# A minibinder for the N-terminal domain of a MutS-like protein

This site posed a problem of mixed chemistry: aromatic and aliphatic side chains on a helix lay beside strands carrying hydroxyls and backbone polar groups, with acidic residues around the rim. The target was a DNA mismatch repair protein MutS-like N-terminal domain-containing protein from Bacteroidales.

Target sequence: MNDYNSGAEPCWIPLTELIETRLFDIIRTEDITGRFIRLYGAGDYWHAFEESAYQLSQLFGTHDVTVLRHKVYPFPVLMASISDDELQAYGKNHIFRKKVSGYRELVGMGISMKRYKEWHKKEVMKFSSLP

Starting binder, 72 residues: PTEEEKDEIAVAEFEERVQKVLKANSTPEELEETLFKIKIFKYLLDRKGRYELANKVVSMSVPVRDKLKKLQ

Here is the predicted structure of the unmutated complex.
Amino acid sequence: MNDYNSGAEPCWIPLTELIETRLFDIIRTEDITGRFIRLYGAGDYWHAFEESAYQLSQLFGTHDVTVLRHKVYPFPVLMASISDDELQAYGKNHIFRKKVSGYRELVGMGISMKRYKEWHKKEVMKFSSLP
Amino acid sequence: PTEEEKDEIAVAEFEERVQKVLKANSTPEELEETLFKIKIFKYLLDRKGRYELANKVVSMSVPVRDKLKKLQ
């Protein structure tokens, strides 16, 4: 049996499991207020979805957003990710609202519904024109 | 093994999984799930800077899509 602390599974397995089993419930907890940024751990990365993905990409300046299309849900879902090292660095100067196994909750900066919807449409269209 | 060597091993094991799916009487649903896993693994490899491995993983989608087309 592999040591659970050493990442015994390839990184795609826990992320796929997260998406297949929890994404619908994760999306239902997202809201347009932007009061929180919700992060879900899988492998050495932390993942955020929809409104939280928007805020994460703004906060860390990342361009690494992808669109998820899975038959379990009838709409595209945007995901952004940061490494555990990036989150640890952020935590040196910021208080986590919630810190439990596999989940982190950061203080959000607030969301403009108009800007979020424009961003969401733009990102989804960007991946629609890529193969 | 180094982190890069771990990623190489993971891609090789993943390729074996894809080959088994291609040899089996896989359903369209199983093929679509394989395409989704390819997307996820490619995404994570890209974020790690493993670009050659990411390209190898995404190339596995070609025969999976071809098989899916034949069943639809």

All structures and binding effects here were computed, not measured. The binder initially laid its second helix across the site, with F36, I40, F41 and L44 on the nonpolar patch around target W12, L15 and I19, and Y43 and R47 toward the strands. Each mutant was made from the best design so far, called the baseline.

1. F41W/L44F was predicted to weaken binding severely. Binder F41 and L44 had both rested against target C11 and W12, with L44 also reaching L15. The mutant could not be placed reliably on the target. Enlarging two neighbors may have crowded the patch, though neither mutation was tested alone.

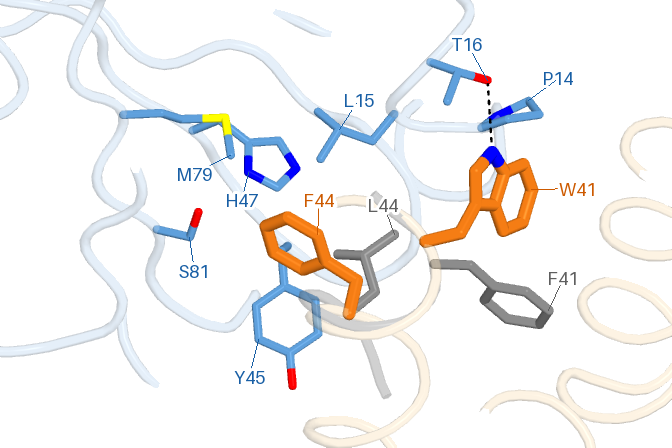
F41W/L44F near target L15, Y45 and M79, with old side chains in gray, new ones in orange and target residues in blue. Here and below, any dashes link polar atoms that lie close in one sampled model; the discussion ignores those that don't recur across predictions.

2. V58E scored below the baseline. Neither side chain at this position in the binder's third helix made a lasting target contact, and the only interface change was that binder Y43 reached target D64. The contacts did not explain the loss.

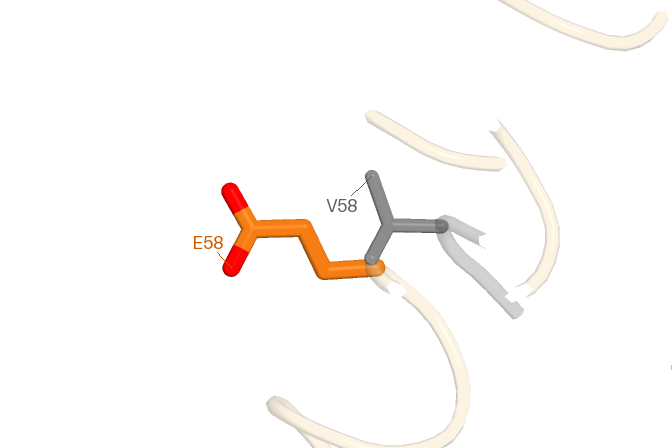
V58E, with no target residue near enough to be drawn.

3. F14V/L44W was far less likely to bind, by the model. Binder F14, on the first helix, and L44 had both touched target W12, and no dependable binding mode emerged once they were replaced. Valine may have uncovered the target's indole, or tryptophan may have been too large for position 44.

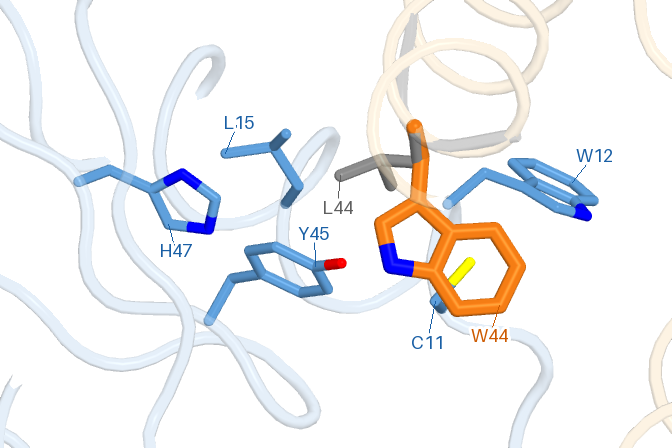
L44W superimposed on the baseline pose, near target C11, W12, L15 and Y45.

4. F41L/K48W was computed to be strongly unfavorable. In the baseline, binder F41 lay against target C11 and W12, and binder K48 against target Y45. The mutant's placement was too uncertain to say whether losing one ring or adding the other mattered more.

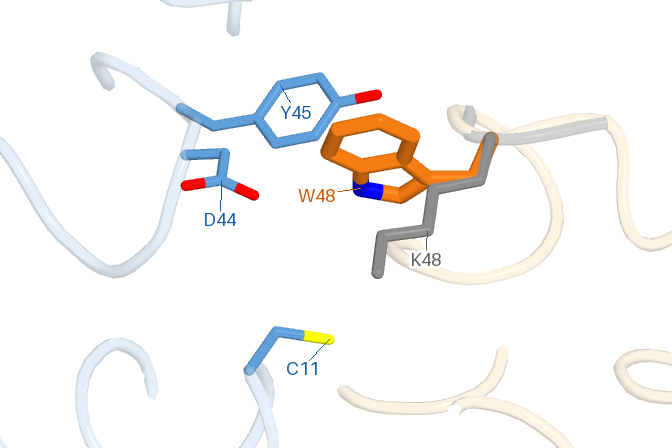
K48W superimposed on the baseline pose, beside target C11, D44 and Y45.

5. With E29A/Y43K, predicted binding weakened sharply. Binder E29 had formed a salt bridge with target K71, while binder Y43 had covered target T66, M79 and S81 and hydrogen-bonded to the serine. The mutant gave up both the carboxylate and the ring, and either loss could have accounted for its poorly defined complex.

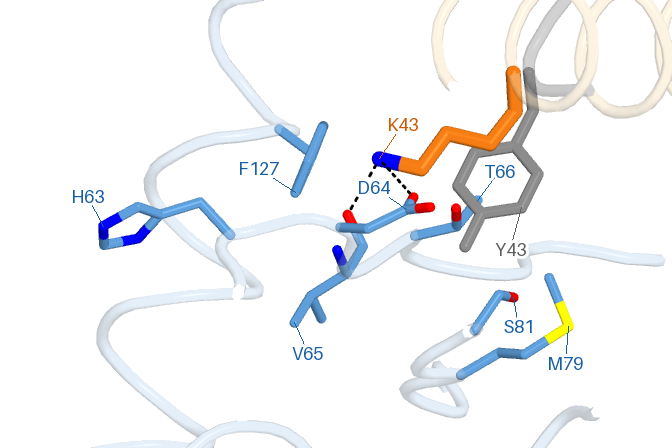
Y43K among target D64, T66, M79 and S81.

6. K39R scored about level with the baseline and was not kept. Arginine preserved the lysine's hydrogen bond to the backbone of target V67, as one cationic donor replacing another might. Nearby contacts shuffled: binder R47 traded target Y45 for H63, and binder Y43 lost its hydrogen bond to target S81.

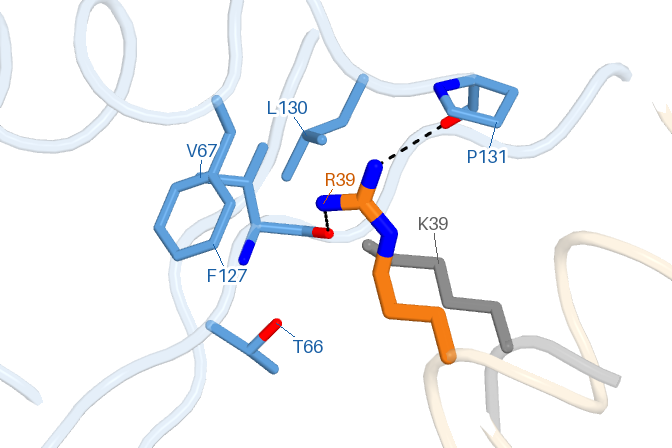
K39R beside target T66, V67 and F127.

7. Y43H was predicted to strengthen binding and became the baseline. Histidine retained the contacts with target T66, M79 and S81, including the serine hydrogen bond. It also reached target A80 and added hydrogen bonds to T66 and the backbone of D64. A compact ring with two polar nitrogens probably matched these hydroxyl-bearing strands better than a phenol with one polar tip.

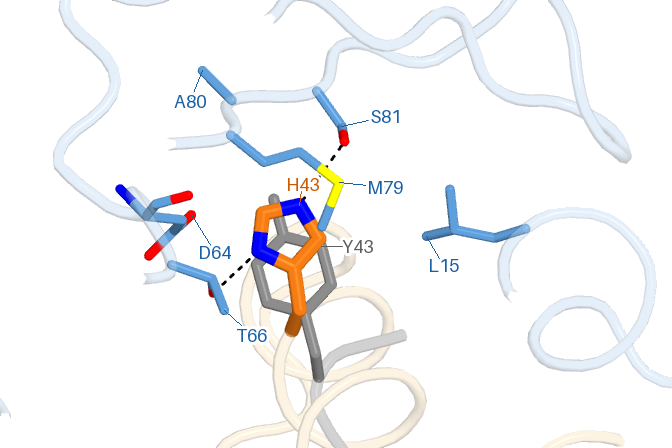
Y43H with target D64, T66, M79, A80 and S81.

8. S59N left predicted binding essentially unchanged and was not retained. Neither serine nor asparagine at this third-helix position engaged the target consistently, so the exchange of small polar side chains probably had little to act on.

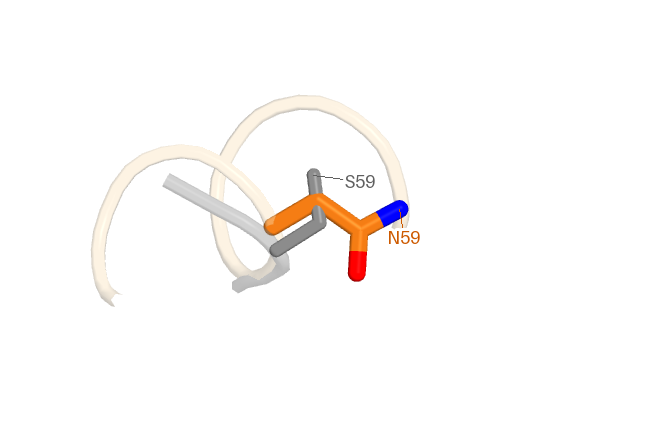
S59N, with no target residue within drawing range.

9. E33D/K39R scored above the baseline, and both mutations were carried forward. Binder R39 stayed against target T66 and reached F127, but lacked the lysine's hydrogen bond to V67. Binder E33 had had no regular partner, whereas D33 sat near the like charge of target E20, hardly an obvious benefit. Binder K37 also gained target T16, and binder F41 gained target C11, suggesting that the helix had settled differently. K39R alone had been neutral before Y43H, so neither mutation could take sole credit.

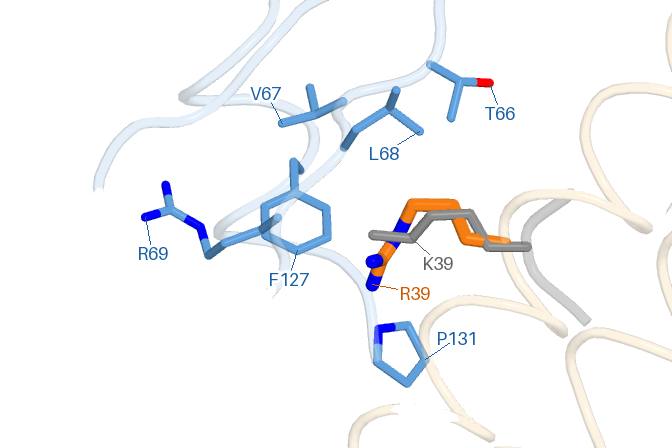
K39R near target T66, V67, F127 and P131.

10. K37F was computed to be unfavorable. Phenylalanine touched target W12 and T16 just as lysine had, and binder D33 even gained a salt bridge with target K71, so the contacts offered no clear cause. A flexible, positive side chain may have been better suited to the neighborhood of target E20.

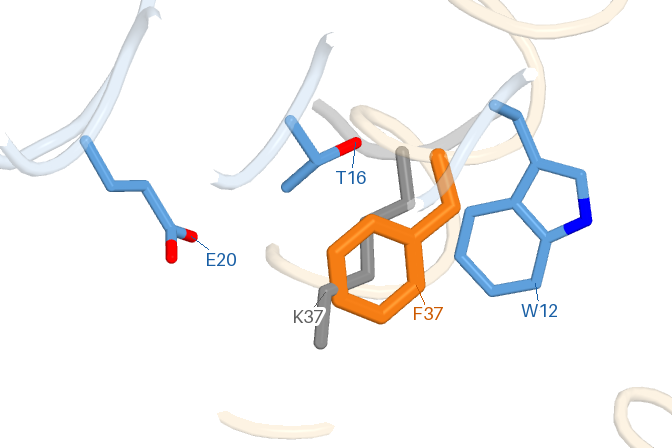
K37F beside target W12, T16 and E20.

11. By the model, H43W/L44Y was much less likely to bind. Tryptophan lost the histidine's hydrogen bonds to target T66 and S81 and exchanged M79 and A80 for Y45 and H47. Tyrosine kept the leucine's partners and added a hydrogen bond to the backbone of target A42. Meanwhile binder I40 lost target I19, and binder R47 lost its bond to the target S81 backbone, as though the combined bulk had displaced the helix.

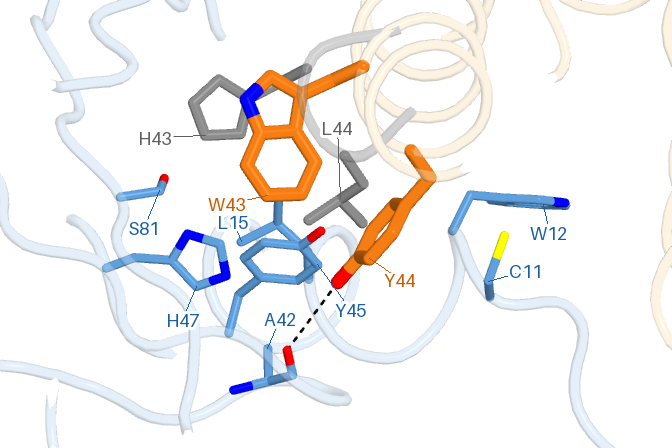
H43W/L44Y among target W12, L15, A42, Y45, H47 and S81.

12. R65G made no appreciable difference to predicted binding, and the baseline stood. Binder R65, on the third helix, had only grazed target P131, and glycine made no lasting contact. That peripheral touch apparently contributed little.

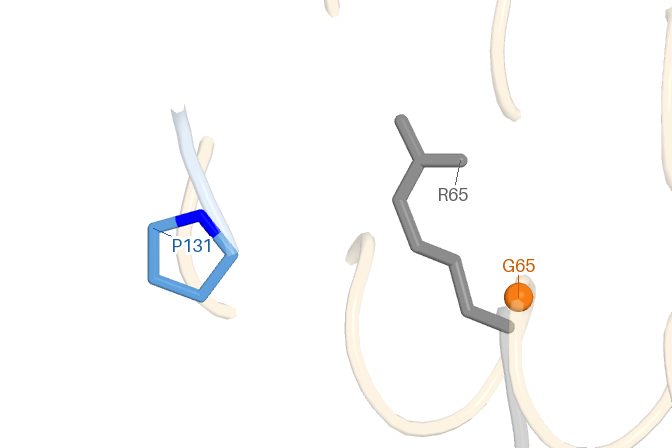
R65G beside target P131.

13. F36T scored roughly the same as the baseline and was not adopted. The phenyl ring had lain against target I19 and L68, whereas threonine merely brushed R69. Binder I40 gained target T16 and binder R47 regained target Y45, which may have offset the lost hydrophobic contact.

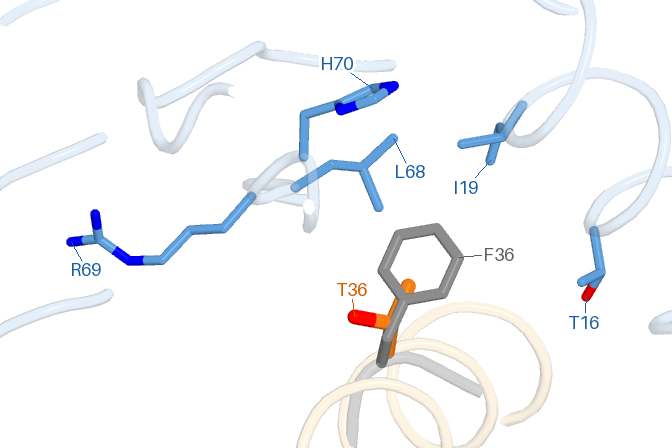
F36T near target I19, L68 and R69.

14. A10D was computed to be favorable and joined the baseline. On the binder's first helix, alanine had by now only skimmed target P10, while aspartate sat firmly against the proline. No salt bridge or hydrogen bond appeared, so the gain may have come from the longer side chain's reach.

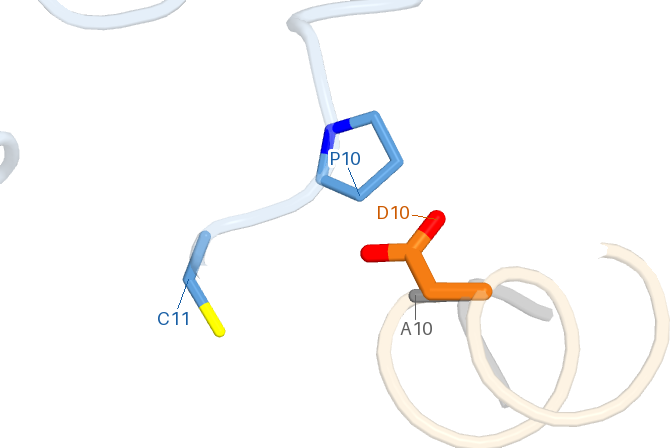
A10D beside target P10 and C11.

15. K37Y scored far below the baseline. Lysine had touched both target W12 and T16, but tyrosine kept only T16. Taken with K37F, this suggested that a rigid, neutral ring was a poor substitute for a chain able to lay its methylenes on the indole while keeping its charge solvated.

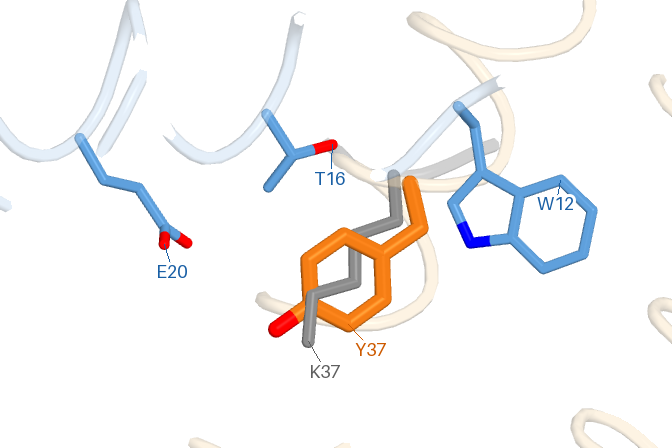
K37Y with target W12, T16 and E20.

16. F36V/K48I was predicted to weaken binding. Valine lost the phenylalanine's contacts with target I19 and L68 and only grazed R69. Isoleucine leaned on target Y45, where lysine had lightly touched C11 and Y45. The earlier tolerance of F36T cast some suspicion on K48I, but neither mutation was isolated.

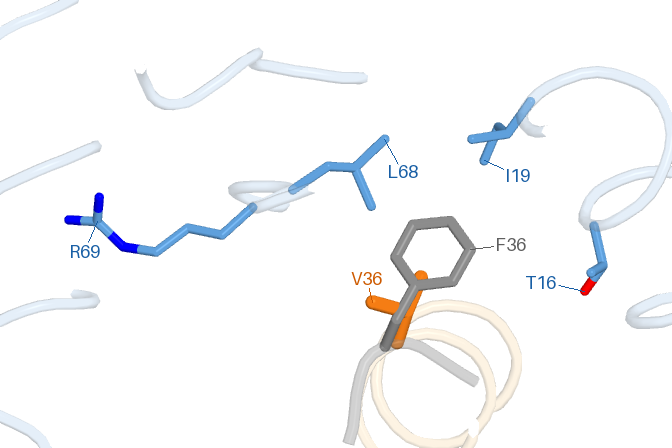
F36V near target T16, I19, L68 and R69.

The best design carried A10D/E33D/K39R/Y43H. It scored far above the starting binder, and its interface was predicted with confidence.

Final sequence: PTEEEKDEIDVAEFEERVQKVLKANSTPEELEDTLFKIRIFKHLLDRKGRYELANKVVSMSVPVRDKLKKLQ

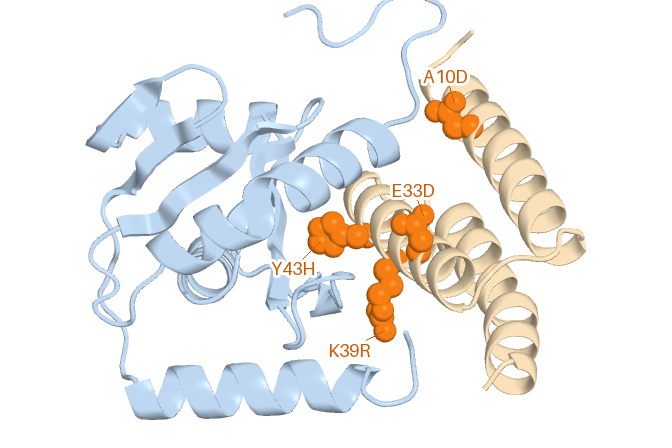
The whole final complex, with the target in pale blue, the binder in pale orange and side chains that differ from the start as orange spheres.

The predictions favored a helix that was nonpolar toward target C11, W12, L15 and I19 and polar toward the strands. Binder I40, F41 and L44 covered the nonpolar patch, with F14, R17 and K37 gathered around target W12. At binder position 43, a compact hydrogen-bonding ring suited target T66 and S81 best among the residues tried. Binder R47, never varied, supplied a long cation for salt bridges with target D64 and E86. At the edges, the model preferred aspartate to alanine against target P10, and favored binder D33 and R39 as a pair, with the arginine finally reaching target F127, L130 and P131.

The predictions argued against aromatic rings in place of binder K37 and against glutamate at 58. Every mutant with an aromatic at 44 also fared very poorly, although each carried a second mutation. Threonine at 36, asparagine at 59 and glycine at 65 were tolerated without gain. Overall, the model favored keeping leucine at 44, a flexible lysine at 37 and histidine at 43, with no extra bulk at the center of the interface.